# Reading a minibinder interface on a thiol-disulfide oxidoreductase

The surface covered by the binder is largely helical, with aromatic and aliphatic side chains lying beside a few charged ones. It belongs to a thiol-disulfide oxidoreductase from a Paracoccaceae bacterium, and the 88-residue minibinder meets it with its second and third helices. All structures and binding changes here are computed by a model, not measured.

Target sequence: MEKKLEIIYNENCPVCRFEINHYKTYAAKKNLSIKFIDLNNVDLKKWNLTKDKAAQRLYAFDQGKKYEGVSAFNILWSKMPRYKFLAFIVQIPILNKASNITYDKILAPIIYKMHLKRELKKSINAKATR

Starting binder: SALANFLFKFFKRLVKDFKENADSMSDEELNESAMFLTPIFRVLQFQSGALGLTPEMLKEMMEDMEEVVELVEEIKEEQEKERKKKNN

This is the structural model for those sequences.
Amino acid sequence: MEKKLEIIYNENCPVCRFEINHYKTYAAKKNLSIKFIDLNNVDLKKWNLTKDKAAQRLYAFDQGKKYEGVSAFNILWSKMPRYKFLAFIVQIPILNKASNITYDKILAPIIYKMHLKRELKKSINAKATR
Amino acid sequence: SALANFLFKFFKRLVKDFKENADSMSDEELNESAMFLTPIFRVLQFQSGALGLTPEMLKEMMEDMEEVVELVEEIKEEQEKERKKKNN
């Protein structure tokens, strides 16, 4: 049974949307087996994720293994020939796991707070166009 | 840290240059320029502990990236509206 690399991302995060849509276009042109899944349009139970967790960082599932945050980007970049160089850069031994965990813990709440602000703004704009 | 401050200011300069030139770019130039910034941001984000970047610096850089992407989307929307007005 073939298992594709699956990427769970947040389409309502502007940076994430722009970045992932670029990767979608690239993967399609190169016929790469990568599935991109918008957390807002699916039941996340299959991946044992809540919407809150999935909105805080990128998740990847490859060969039954779960990757999150830096590791998820790393596995995604490693599957795309143009972007493999980025995977090497982030694996350089100067990585400090404790510091990266600390920043992910700080950044994830900020990303989620920005997500909620964007959802509120969209709701207001939709009402304004009536 | 002197390195952290340099990288932060360098990133801020790249964002400033993008914003100053965005209105004169085509759709392809906008996408390519914004996608040039995105990997730089991700590397700085993921290496922040080793580079000495503070949480405050990272917050500003994330906000800068969101502004870059939103500016791209705004310019493309305005160009679409102008095309429709001229065709009518």
């Amino acid at each position: 049974m073939e298992k594709k690399l699956e990427i769970i991302y947040n389409e309502n995060c502007p940076v994430c949307r722009f970045e992932i849509n670029h990767y979608k276009t690239y993967a399609a042109k190169k016929n790469l087996s990568i599935k991109f899944i918008d957390l807002n349009n699916v039941d996340l139970k299959k991946w044992n994720l809540t919407k809150d967790k999935a909105a805080q960082r990128l998740y990847a599932f490859d060969q039954g293994k779960k990757y999150e945050g830096v590791s998820a980007f790393n596995i995604l970049w490693s599957k795309m020939p143009r972007y493999k160089f980025l995977a090497f850069i982030v694996q350089i031994p100067i990585l400090n796991k404790a510091s990266n965990i600390t920043y992910d813990k700080i950044l994830a709440p900020i990303i989620y707070k920005m997500h909620l602000k964007r959802e509120l703004k969209k709701s207001i704009n939709a009402k304004a166009t009536r | 840290s002197a390195l952290a401050n340099f990288l932060f200011k360098f990133f801020k300069r790249l964002v400033k240059d993008f914003k100053e030139n965005a209105d004169s770019m085509s759709d392809e130039e906008l996408n390519e320029s914004a996608m040039f910034l995105t990997p730089i941001f991700r590397v700085l984000q993921f290496q922040s502990g080793a580079l000495g970047l503070t949480p405050e610096m990272l917050k500003e850089m994330m906000e800068d990236m969101e502004e870059v992407v939103e500016l791209v989307e705004e310019i493309k929307e305005e160009q679409e509206k102008e095309r429709k007005k001229k065709n009518n």

Each variant is built on the current lead, initially the starting binder, and compared with it. Mutations are always in the binder.

## 1. T38->R

Binder T38, in helix 2, rests against target E19. With arginine there, binding is predicted to weaken sharply, and the model cannot place the binder reliably. A positive charge near glutamate looks attractive, but binder R42 already pairs with E19, so a second long cation may crowd it.

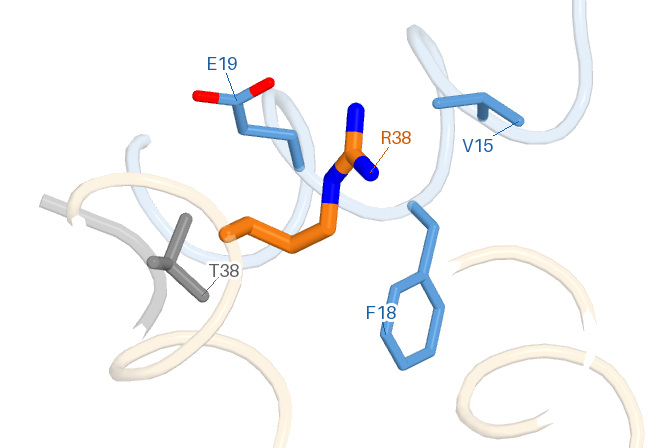
T38->R beside target V15, F18 and E19, with the old side chain gray, the new one orange and target residues blue. The close-ups each come from a single predicted structure, whose polar contacts are dashed; the text counts only contacts that most of the models share.

## 2. M35->A, S48->F and E70->D

In helix 2, M35 lies on target F18 and H22, while S48 has no consistent partner. E70, in helix 3, grazes target P14 and R118. The modelled interaction is essentially unchanged, so the lead stays.

A35 keeps both neighbours, D70 still brushes P14, and F48 reaches target T102, I106 and L107. Binder P55 and K59, however, lose their target contacts. Gains and losses may cancel.

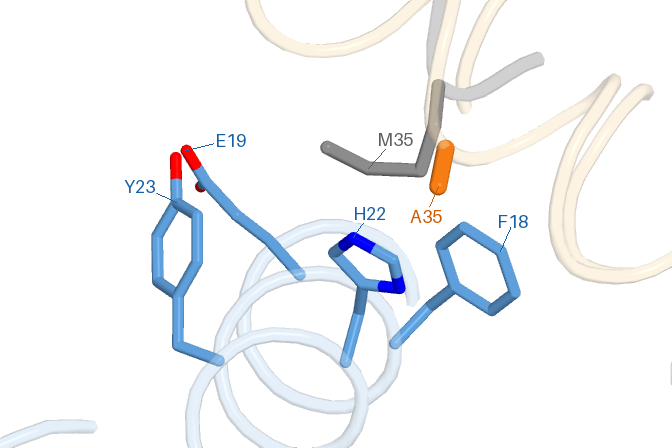
M35->A with target F18, E19, H22 and Y23.

## 3. F46->L

F46 projects from helix 2 into a hydrophobic patch of target V70, F73, W77 and V90. Leucine is predicted to strengthen binding, and this variant becomes the lead.

L46 keeps V70, F73 and W77 but releases V90. The binder shifts, and its Q47 now hydrogen-bonds to the backbone of target V90, while contacts with target L95, I106 and L107 disappear. A smaller nonpolar side chain probably lets the helix settle more comfortably.

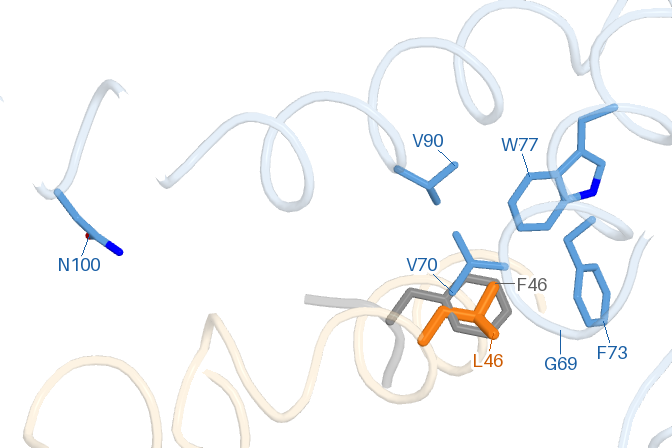
F46->L among target G69, V70, F73, W77, V90 and N100.

## 4. L46->Q

Glutamine replaces the leucine that sits against target V70, F73 and W77. The modelled interaction gets weaker, and L46 stays. In a shifted pose, Q46 touches V70 and V90 but neither aromatic ring. A polar amide is likely a poor match for this greasy patch.

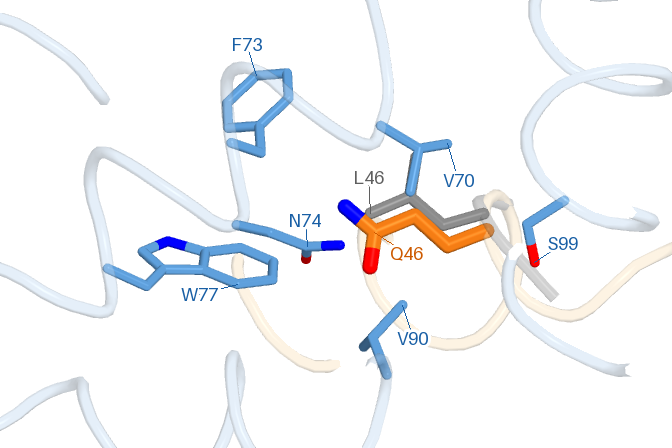
L46->Q near target V70, F73, W77 and V90, with the old binder laid onto the new pose.

## 5. E32->F, F41->W and L46->N

All three sit in helix 2. E32 forms a salt bridge with target R82, F41 has no regular target contact, and L46 occupies the hydrophobic patch. Together the mutations are predicted to weaken binding greatly, and no dependable complex emerges.

Another amide at 46 is a plausible cause, given variant 4, but the removed charge and the bulkier ring cannot be excluded.

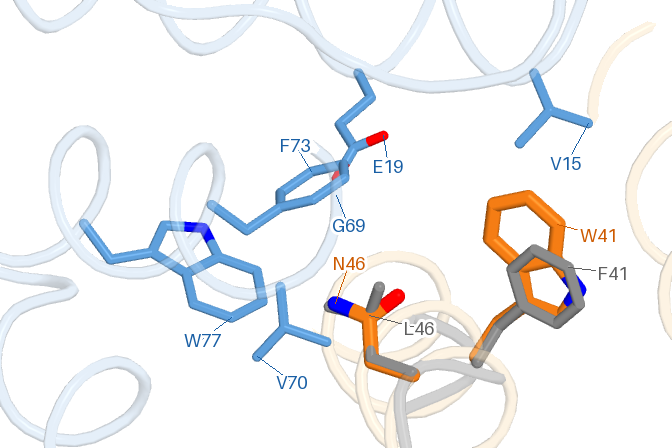
L46->N and F41->W, laid onto the lead's pose, near target V15, E19, V70, F73 and W77.

## 6. V69->F

V69, in helix 3, nestles against target P14, V15 and F18. Phenylalanine makes the modelled interaction weaker, so valine stays. The binder moves, F69 misses P14, and binder E66 loses target V15. The ring seems too large for a spot that valine fits closely.

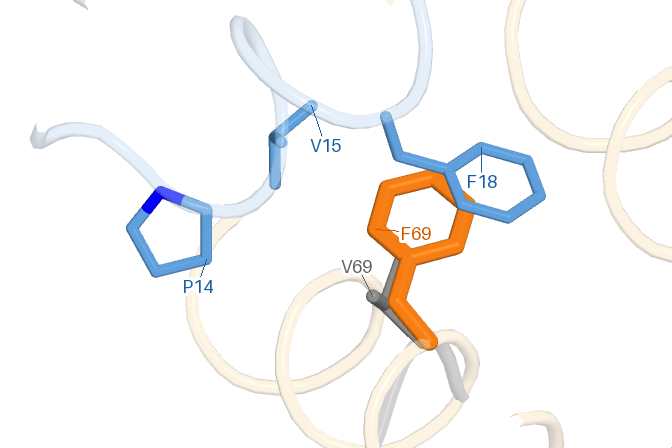
V69->F against target P14, V15 and F18, with the old binder laid onto the new pose.

## 7. T38->L

Leucine replaces the threonine beside target E19. Predicted binding holds about level, and the lead is unchanged. L38 still contacts E19, although binder M62 loses target V15. Set against variant 1, this suggests that the position accepts a moderate, uncharged side chain and does not need the hydroxyl.

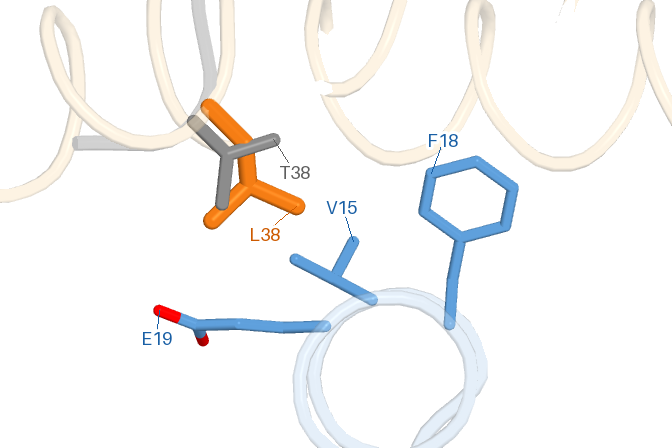
T38->L with target V15, F18 and E19.

## 8. A34->L, P39->M and R42->L

Along helix 2, A34 touches target F18 and P39 touches target L86. R42 forms a salt bridge with target E19 while lying against F73 and W77. The combination is predicted to weaken binding severely, leaving the binder without a trustworthy placement.

Leucine cannot replace arginine's charge, which may explain the loss, though added bulk at 34 or 39 could contribute.

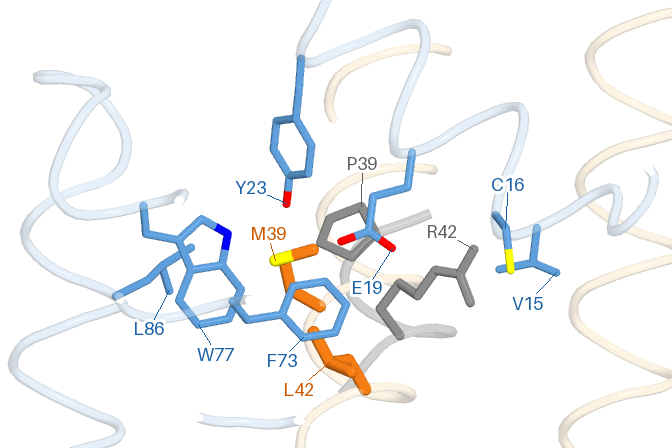
R42->L and P39->M near target E19, F73, W77 and L86.

## 9. P39->L, M62->K and Q79->R

P39 contacts target L86. In helix 3, M62 touches target V15, and Q79 has no lasting partner. The modelled interaction gets stronger, and all three mutations enter the lead.

L39 spans target Y83 and L86, while K62 and R79 make no steady contact. Binder M35 gains target E19, and the salt bridge from binder E32 to target R82 is lost. Leucine offers more nonpolar surface than proline and suits a helix better, making it a likely contributor, but it is not tested alone.

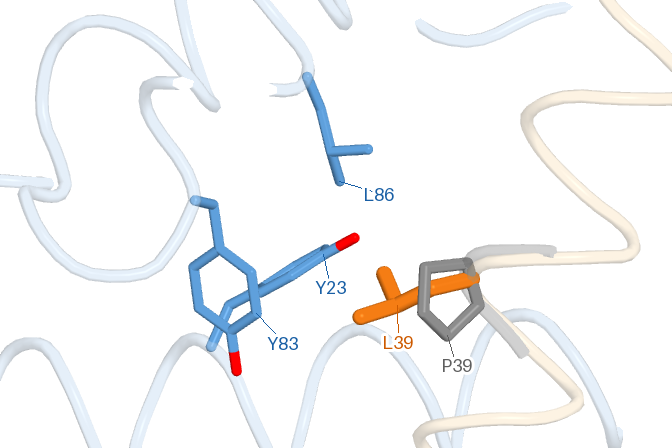
P39->L beside target Y23, Y83 and L86, with the old binder laid onto the new pose.

## 10. L39->F, R42->N and E73->K

L39 lies on target Y83 and L86. R42 pairs with target E19 alongside F73 and W77, and binder E73, in helix 3, pairs with target R17. Predicted binding weakens drastically, and the model finds no convincing arrangement.

Neither salt bridge can survive these mutations, and K73 would face a like charge. That probably matters, although the ring at 39 may also fit badly.

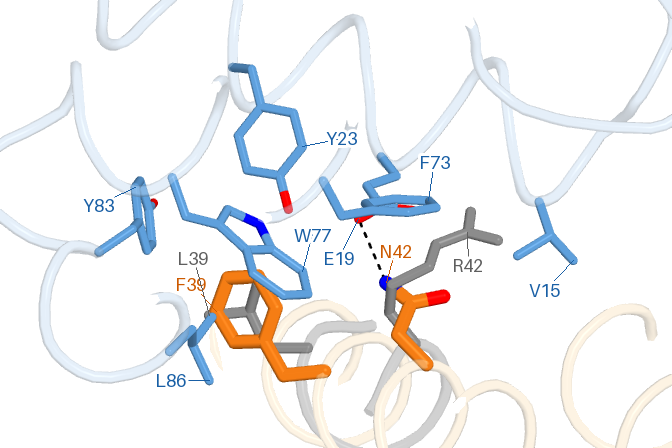
R42->N and L39->F near target E19, F73, W77, Y83 and L86.

## 11. Q45->N, L46->I and G49->I

Of these helix 2 residues, only L46 consistently meets the target, at V70, F73 and W77. The variant is predicted to weaken binding and is dropped.

I46 keeps those partners and adds V90, while N45 and I49 make no stable contact, so the contacts do not explain the decline. Isoleucine's branching near the backbone, or asparagine's low helix preference, might be responsible.

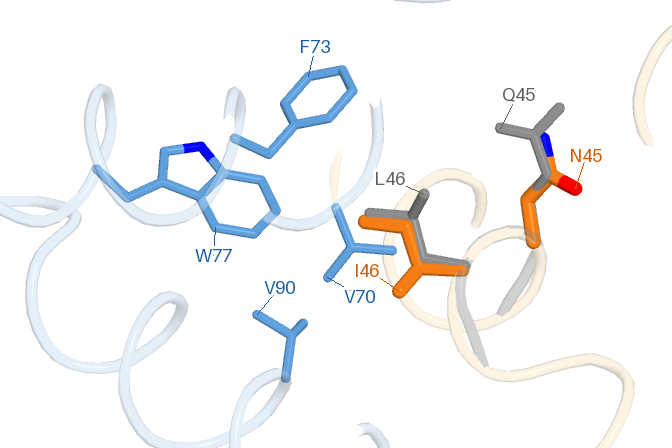
L46->I and Q45->N near target V70, F73, W77 and V90, with the old binder laid onto the new pose.

## 12. L46->K

Lysine takes leucine's place against target V70, F73 and W77. The modelled interaction becomes much weaker, with no reliable docking position. Burying a charge among nonpolar groups is costly, the likely reason that lysine fares even worse than glutamine.

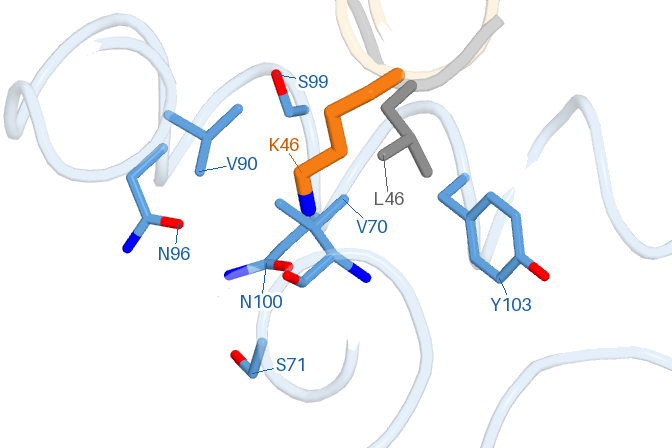
L46->K, laid onto the lead's pose, near target V70, S71, V90 and N100.

## 13. R42->W

R42 holds its salt bridge to target E19 and leans on F73 and W77. Tryptophan alone is predicted to weaken binding greatly, so arginine stays.

W42 touches the same residues and even hydrogen-bonds to E19. Keeping the neighbours is evidently not enough: a rigid, neutral ring probably cannot stand in for a flexible side chain with a positive tip.

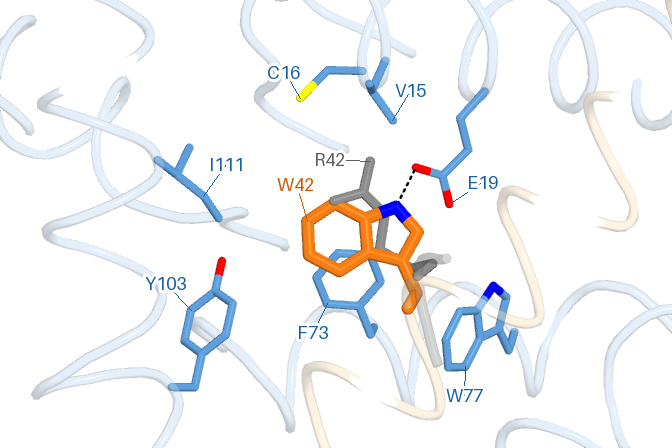
R42->W among target V15, C16, E19, F73 and W77.

## 14. A34->P, K59->R and E73->D

A34 touches target F18, K59 in helix 3 has no steady partner, and binder E73 pairs with target R17. Predicted binding hardly moves, and the lead is retained.

P34 still meets F18, R59 stays unengaged, and D73 preserves the salt bridge. Retaining a small side chain at 34 and the charges at 59 and 73 may explain the tolerance.

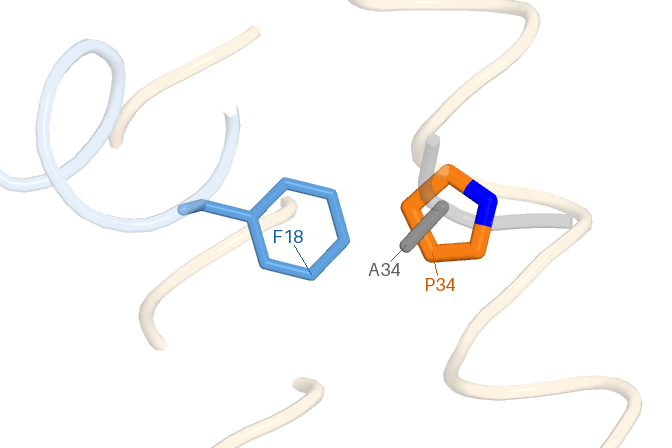
A34->P against target F18.

## 15. R13->K, N31->D and N88->Q

R13 in helix 1 and N88 at the chain's end have no regular target contact. N31, in helix 2, only skims target F18 and H22. This set is predicted to strengthen binding and becomes the lead.

The pose shifts and D31 settles against H22, while K13 and Q88 remain unengaged. Aspartate may suit the histidine or stabilize the early part of its helix, but the gain cannot be assigned to one mutation.

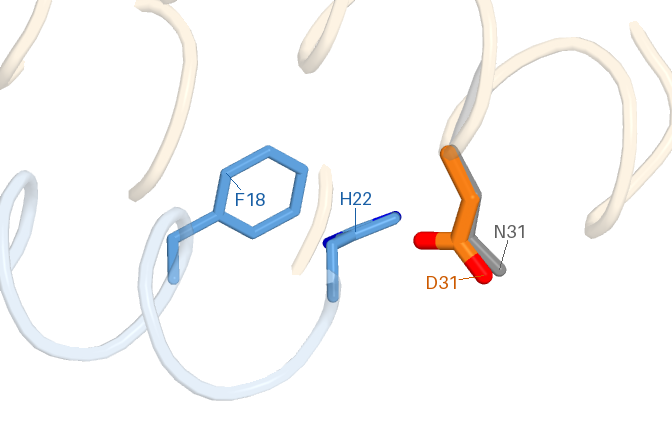
N31->D with target F18 and H22, with the old binder laid onto the new pose.

## 16. L7->A, L39->M and R42->N

L7, in helix 1, has no consistent target contact. L39 covers target Y83 and L86, and R42 pairs with target E19 beside F73 and W77. The modelled interaction gets far weaker, and the lead stands.

In a shifted pose, M39 keeps leucine's partners, and N42 retains the aromatic contacts but offers E19 only a hydrogen bond. The missing charge is again a suspect, although A7 could also loosen the binder's fold.

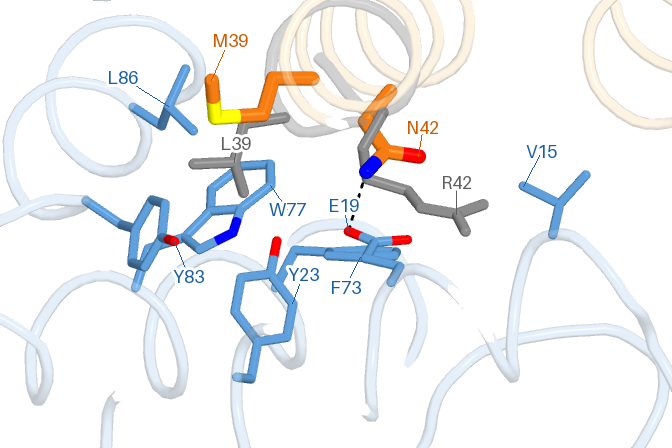
R42->N and L39->M near target E19, F73, W77, Y83 and L86.

## The final design

Variant 15 is the best overall, with a confidently modelled interface and much stronger predicted binding than the start. It carries R13->K, N31->D, P39->L, F46->L, M62->K, Q79->R and N88->Q.

Final binder: SALANFLFKFFKKLVKDFKENADSMSDEELDESAMFLTLIFRVLQLQSGALGLTPEMLKEMKEDMEEVVELVEEIKEEREKERKKKNQ

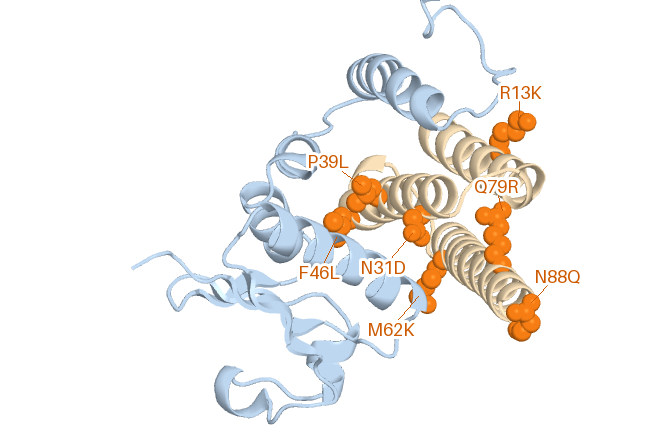
The final complex, with the target pale blue, the binder pale orange and side chains that differ from the start as orange spheres.

## What this target wants

The predictions favor an interface centred on binder helix 2. Position 42 calls for arginine, pairing with target E19 and lying along F73 and W77. Every variant replacing it fares far worse, though only tryptophan is tested alone. Position 46 prefers leucine against target V70, F73 and W77, with binder Q47 nearby bonding to the target's V90 backbone.

Around this core, the models favor a compact valine at 69 against target P14, V15 and F18, and an acidic residue at 73 facing target R17. Leucine at 39, on target Y83 and L86, and aspartate at 31, on target H22, belong to improved variants, but their individual contributions are unresolved.

The predictions argue against polar or charged side chains at 46, arginine at 38, a bulky ring at 69, and giving up the positive charge at 42.